# Nanobody recognition of an XRE family transcriptional regulator

A glutamate in a loop, flanked by helical surface bearing several leucines, distinguished the site studied here on an XRE family transcriptional regulator from Alphaproteobacteria. The binder was a 114-residue nanobody, numbered sequentially along its chain, as was the target. No binding was measured; all structures and outcomes were computed predictions.

Target sequence: MKLREQVGLNIRNLRNSRGLSQEQLALAADLDRSYISEIELAKNSASIDVLERIADALEVDPKELFNERG

Starting nanobody: QVQLVESGGGLVQAEGSLRLSCLVSGDLFSTARVGWYRQAPGKQREFVARIDSKDLIIYADSVRGRFTISKDNSKKTLYLQMGSLQPEDTAVYYCRLKSSETYWGQGTQVTVSS

Modelled complex:
């Protein structure tokens, strides 16, 4: 699995565990909902700063965005 | 110059309830992300509950359904109503305010006895 795909999957799984819609995560991270969708589907590559905002919004350590699928 | 002061901790029997308060000084309260975190002895500090500046609320899985976070902007106070408490909830509970910077309170001890 490519890193972009792994990060997208981790974001989706963490978002679902927090009970958030894509729109709610985007609002919490100050991003567009479509951009969250593209990141989760690995259609776009997020910058380190964007990933930090997403991790903050999800209340996780940024390293969890890179965890291997277990 | 933001200061956060937690209160309401104490000793409670399992299945009991407590309400924590966090009084916040300064002007950031209503526009900041505010939340509760906890740290048990020998463990890392973990997330409990949060309200962001647009009133979106999230909970850690372990407390969802048992704890309720709320705030009162006029009193600059954040609350955590804790119900169905278990010994595993024993920890020091910290209030956090996040804006451009992150501010922590001193913590209040919650001890749940069986």

Initially, binder Y37, F47, R50, I58 and R96 surrounded this glutamate, target E59. Each step edited the parent sequence, meaning the best design up to that point, and was compared with it.

## 1. I58L/R96K

Binder I58 (CDR2) rested against target L20 and E59, while R96 (CDR3) formed a salt bridge with E59. The model indicated that I58L/R96K weakened the interface, and the parent sequence was kept. The leucine met target R18 and L20, and the lysine only grazed E59. Reduced contact with the glutamate was a plausible cause.

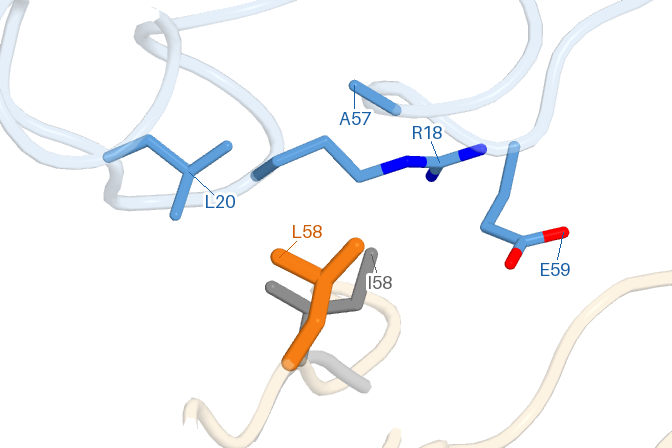
I58L near target R18, L20, A57 and E59, with the old side chain gray, the new one orange and target residues blue. Throughout, dashed lines are the polar contacts of just the one model drawn; the text counts only contacts that most of the models share.

## 2. R33S/R50Y/L56Q/Y59N

Binder R33 (CDR1) hydrogen-bonded to the target backbone at A28 and D56. In CDR2, R50 bonded to the target backbone at D56 and A57 and paired with E59, L56 lay against target L20 and Q24, and Y59 brushed target R18. The predicted effect on binding was strongly detrimental, and the edits were discarded. The variant could not be placed reliably, so no single loss could be blamed.

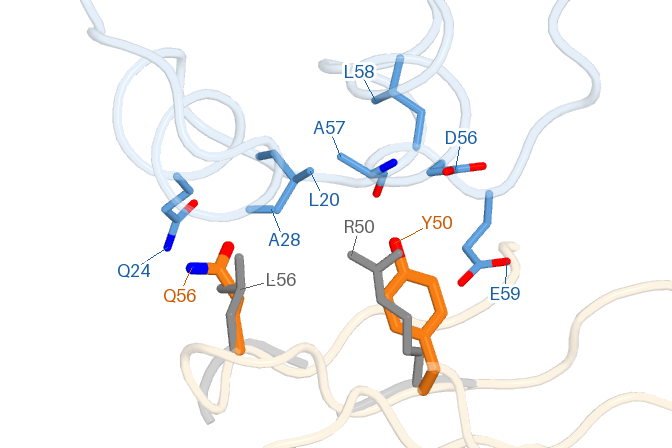
R50Y/L56Q laid onto the earlier pose, near target L20, Q24, A28 and D56 to E59.

## 3. A32G/R33K/K54R/K98Y

Binder A32 (CDR1) had no steady contact, R33 bonded to the target backbone, K54 (CDR2) leaned on target L27, and K98 (CDR3) paired with target D56. The edited binder was predicted to underperform the parent sequence by far and was dropped. Its position was uncertain. Lysine has fewer hydrogen-bond donors than arginine and tyrosine lacks charge, so either substitution may have contributed.

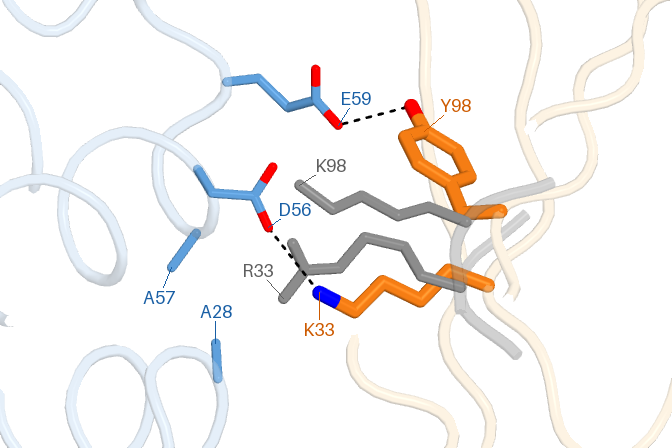
R33K/K98Y near target A28, D56, A57 and E59.

## 4. R50E/K54M

Binder R50 formed a salt bridge with target E59, and K54 touched target L27. In terms of predicted binding, R50E/K54M was a large step backward and was rejected. No dependable complex emerged. Placing a carboxylate beside target E59 probably caused repulsion, although the methionine's role was not separated.

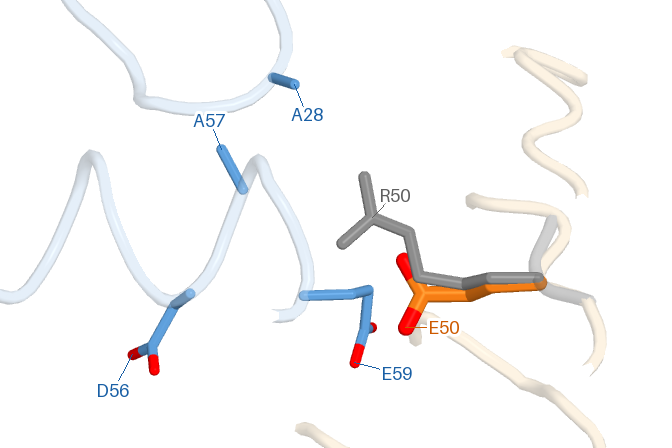
R50E laid onto the earlier pose, near target A28, D56, A57 and E59.

## 5. D52N/S100G

Binder D52 (CDR2) skimmed target A28, and S100 (CDR3) made no lasting contact. Applied together, D52N/S100G yielded a much looser predicted binder, which was set aside. Its orientation was unresolved, and the sparse original contacts offered no explanation.

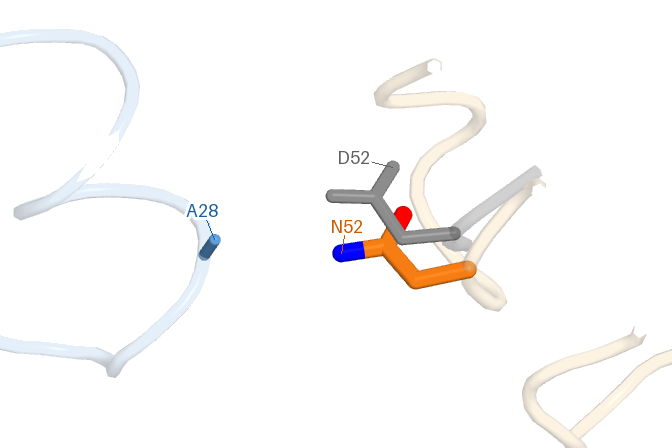
D52N near target A28.

## 6. R33I

Binder R33 donated hydrogen bonds to the backbone of target A28 and D56. In silico, R33I lowered the expected affinity sharply, so arginine stayed. The variant lacked a trustworthy placement. An isoleucine side chain cannot donate hydrogen bonds, which suggested that arginine helped anchor the nanobody through these backbone carbonyls.

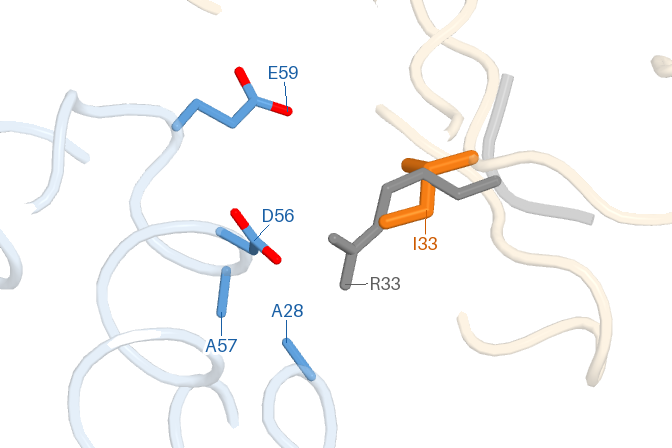
R33I near target A28, D56, A57 and E59.

## 7. Y59H/K98D

Binder Y59 lightly touched target R18, while K98 paired with target D56. According to the model, Y59H/K98D greatly weakened the interface, and neither edit was retained. No reliable binding mode was found. An aspartate facing target D56 would turn attraction into repulsion, though the histidine may also have mattered.

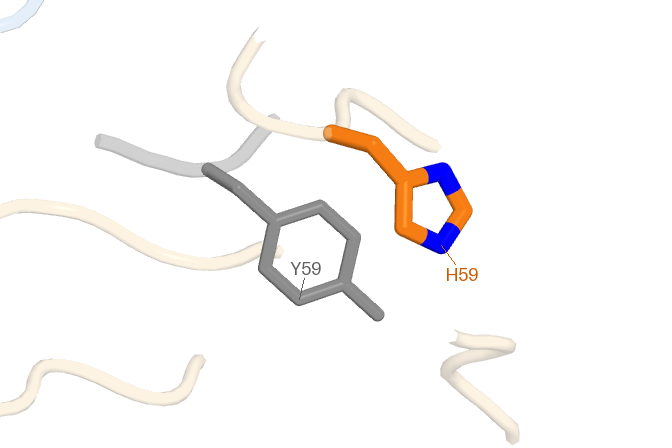
Y59H, with no target residue close enough to be drawn.

## 8. L56N

Binder L56 nestled against target L20 and Q24. The computed effect of L56N on binding was severely detrimental, and the parent sequence stood. The complex became uncertain. Asparagine is similar in size to leucine but polar, so this patch appeared to need a hydrophobic partner, consistent with the result for glutamine in step 2.

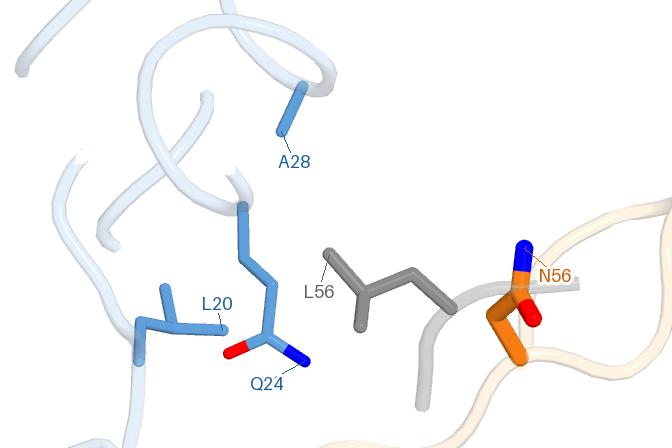
L56N near target L20, Q24 and A28.

## 9. K54H

Binder K54 lay against L27 on a target helix. The binder with K54H was predicted to outbind the parent sequence and replaced it. Histidine kept the same contact. Its compact, largely neutral ring may have suited the leucine surface better than a flexible, charged chain.

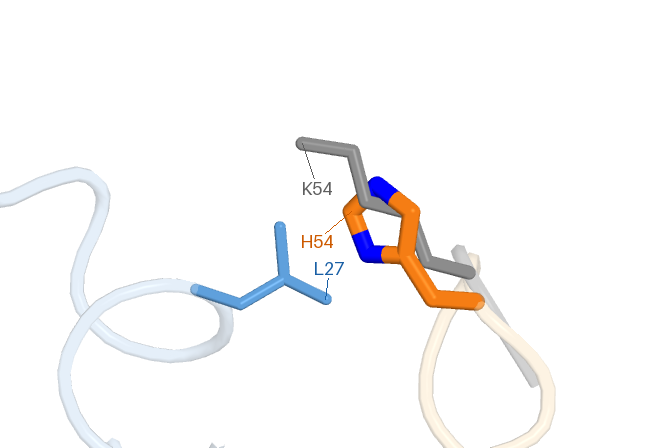
K54H near target L27.

## 10. R50S/D55G/L56I/Y59F

In CDR2, R50 engaged target D56, A57 and E59, D55 had no steady partner, L56 contacted target L20 and Q24, and Y59 grazed target R18. In terms of predicted binding, the set was an improvement, and all four edits were carried forward.

Binder S50 hydrogen-bonded to target E59, and I56 shifted onto target Q24 and L27; G55 and F59 remained peripheral. Binder R33 exchanged a salt bridge with target D56 for one with E59 and gained a bond to the D56 backbone, while binder I58 reached target L58. The small serine may have made room for this rearrangement, but the step did not separate the edits.

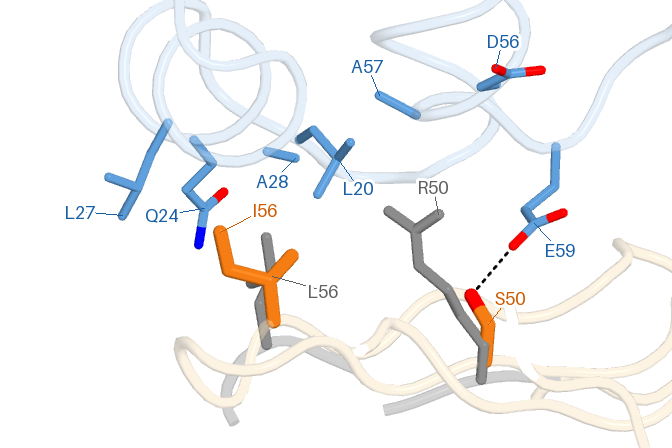
R50S/L56I near target L20, Q24, L27, A28, D56, A57 and E59.

## 11. I56L

Binder I56 sat against target Q24 and L27. Restoring leucine yielded a far looser predicted binder, so isoleucine was kept. Leucine returned to target L20 and Q24, binder S50 stopped packing against target E59, and binder I58 lost target L58. Branching close to the backbone thus seemed to help seat the neighboring residues.

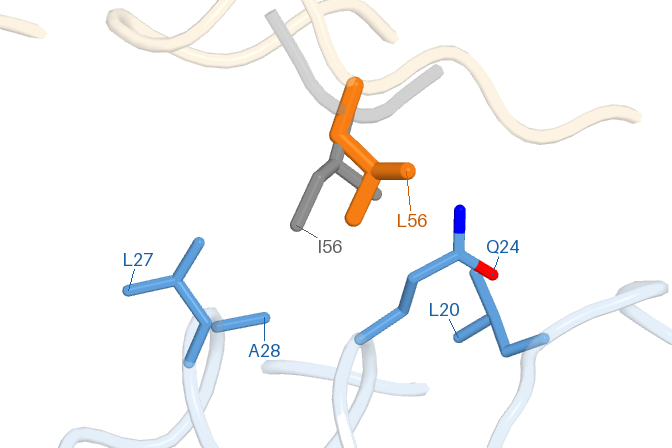
I56L near target L20, Q24, L27 and A28.

## 12. S50F/K98I

Binder S50 hydrogen-bonded to target E59, while K98 only brushed target D56 in this parent sequence. In silico, S50F/K98I reduced the expected affinity greatly and was not adopted. The nanobody had no convincing placement. Phenylalanine offers the glutamate no donor and might crowd it, but loss of the lysine's charge could also have contributed.

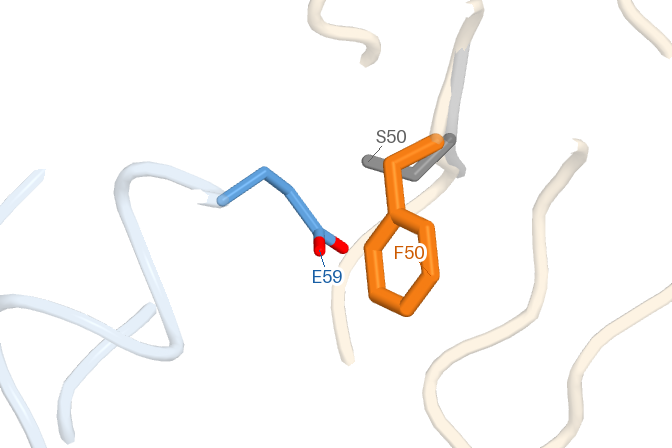
S50F laid onto the earlier pose, near target E59.

## 13. S100G/T102K

Neither S100 nor T102, both in the binder's CDR3, touched the target consistently. The model indicated that S100G/T102K strengthened the interface, and the variant became the parent sequence. Neither new residue made steady contact, although binder R33 moved its backbone bond from target D56 to A28. The contacts did not explain the gain, and S100G had also appeared in the unfavorable pair of step 5.

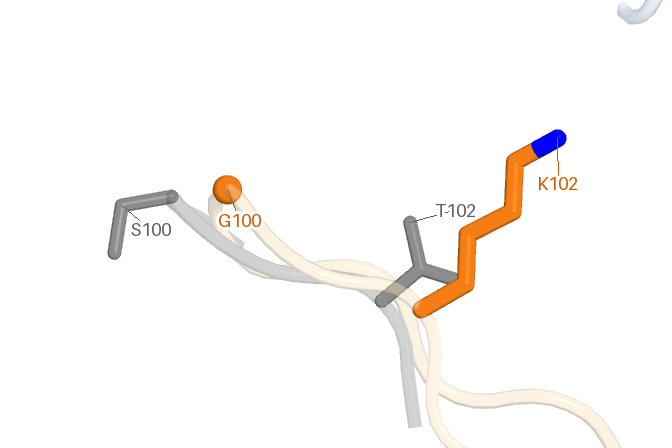
S100G/T102K, with no target residue close enough to be drawn.

## 14. I56L

Binder I56 now covered target Q24, L27 and A28. The predicted effect of I56L on binding was detrimental in this background too, and isoleucine remained. Leucine again settled on target L20 and Q24, binder I58 lost target L58, and binder R33 switched back from target A28 to D56. The recurrence supported a preference for isoleucine's shape.

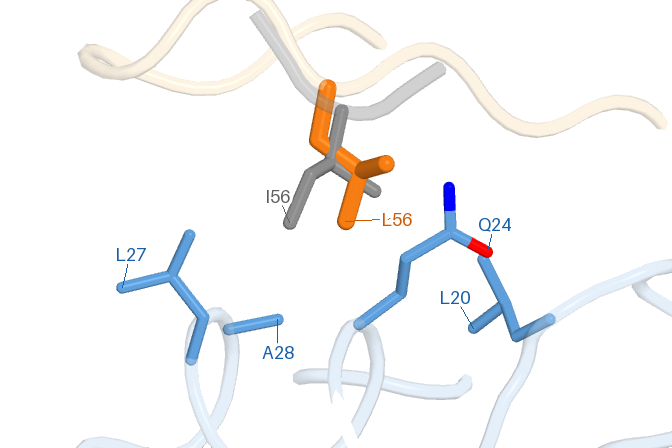
I56L near target L20, Q24, L27 and A28.

## 15. H54L

Binder H54 rested on target L27. The binder with H54L was predicted to fall far short of the parent sequence and was discarded. Leucine scarcely reached target L27, binder I56 lost that contact, and binder R33 shifted from target A28 to D56. The ring's shape apparently mattered more than hydrophobicity.

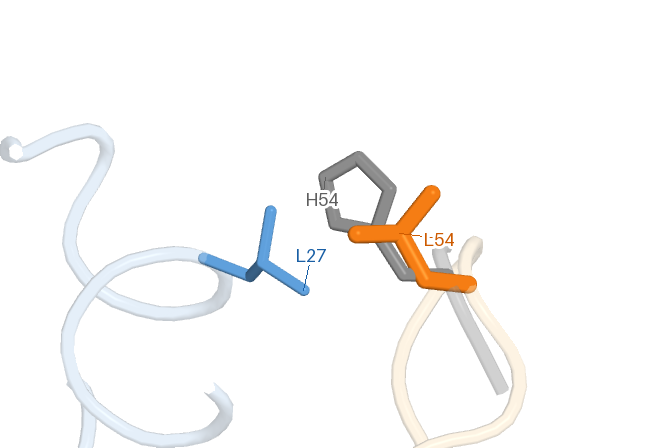
H54L near target L27.

## 16. F59E

Binder F59 made glancing contact with target R18. In terms of predicted binding, F59E was a step backward, so phenylalanine was kept. The glutamate also only grazed the arginine and formed no salt bridge. The contacts left the decline unexplained.

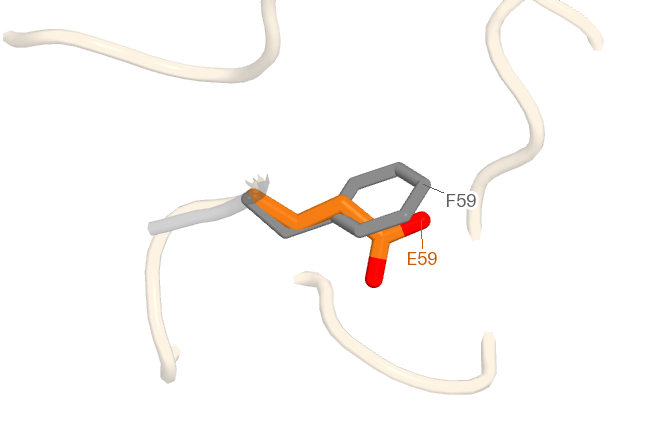
F59E, with no target residue close enough to be drawn.

## 17. R96N

Binder R96 formed a salt bridge with target E59. R96N yielded a looser predicted binder and was rejected. Asparagine made no steady contact, and binder K98 abandoned target D56 to pair with E59. Together with step 1, this suggested that the position needed arginine's reach as well as its charge.

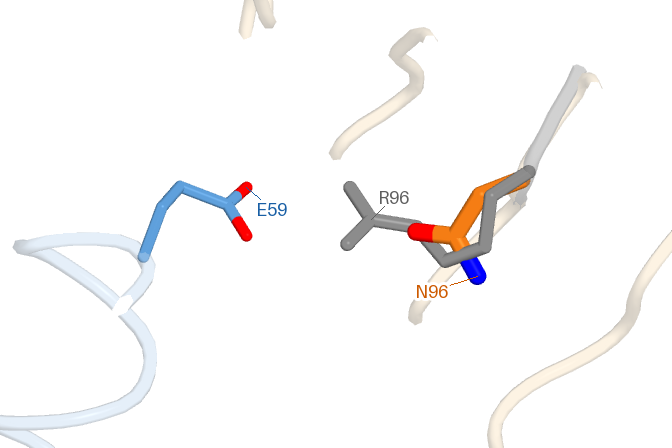
R96N near target E59.

## The resulting design and the target's preferences

The best design, from step 13, carried R50S/K54H/D55G/L56I/Y59F/S100G/T102K. It was predicted to bind far better than the starting nanobody, with a confidently modelled interface.

Final nanobody: QVQLVESGGGLVQAEGSLRLSCLVSGDLFSTARVGWYRQAPGKQREFVASIDSHGIIIFADSVRGRFTISKDNSKKTLYLQMGSLQPEDTAVYYCRLKSGEKYWGQGTQVTVSS

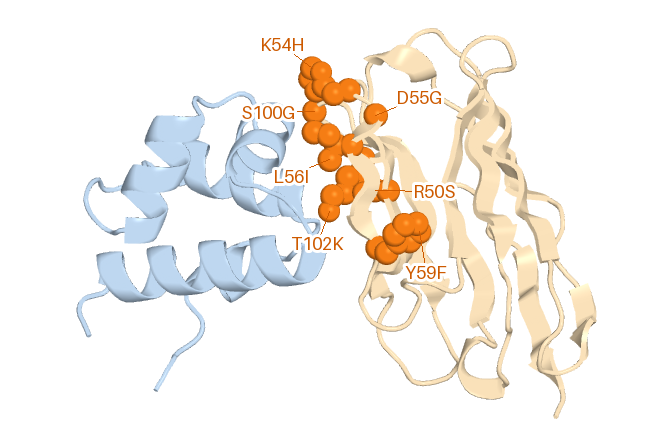
The final complex, with the target pale blue, the binder pale orange and side chains differing from the start as orange spheres.

The predictions favored surrounding target E59 with a cation at binder R96, hydrogen-bond donors at Y37 and S50, and packing from F47 and I58. Binder R33 and R64 bonded to the target backbone at A28 and S17, and K98 paired with target D56, although Y37, F47 and R64 were never varied and K98 never alone. Along target Q24, L27 and A28, the predictions preferred isoleucine at binder position 56, with histidine at 54 against L27.

They argued against leucine at binder position 54, leucine or polar amides at 56, glutamate at 59, and replacement of R33 or R96. Less certainly, because other edits accompanied them, they disfavored acids at binder positions 50 and 98 and aromatic rings at 50.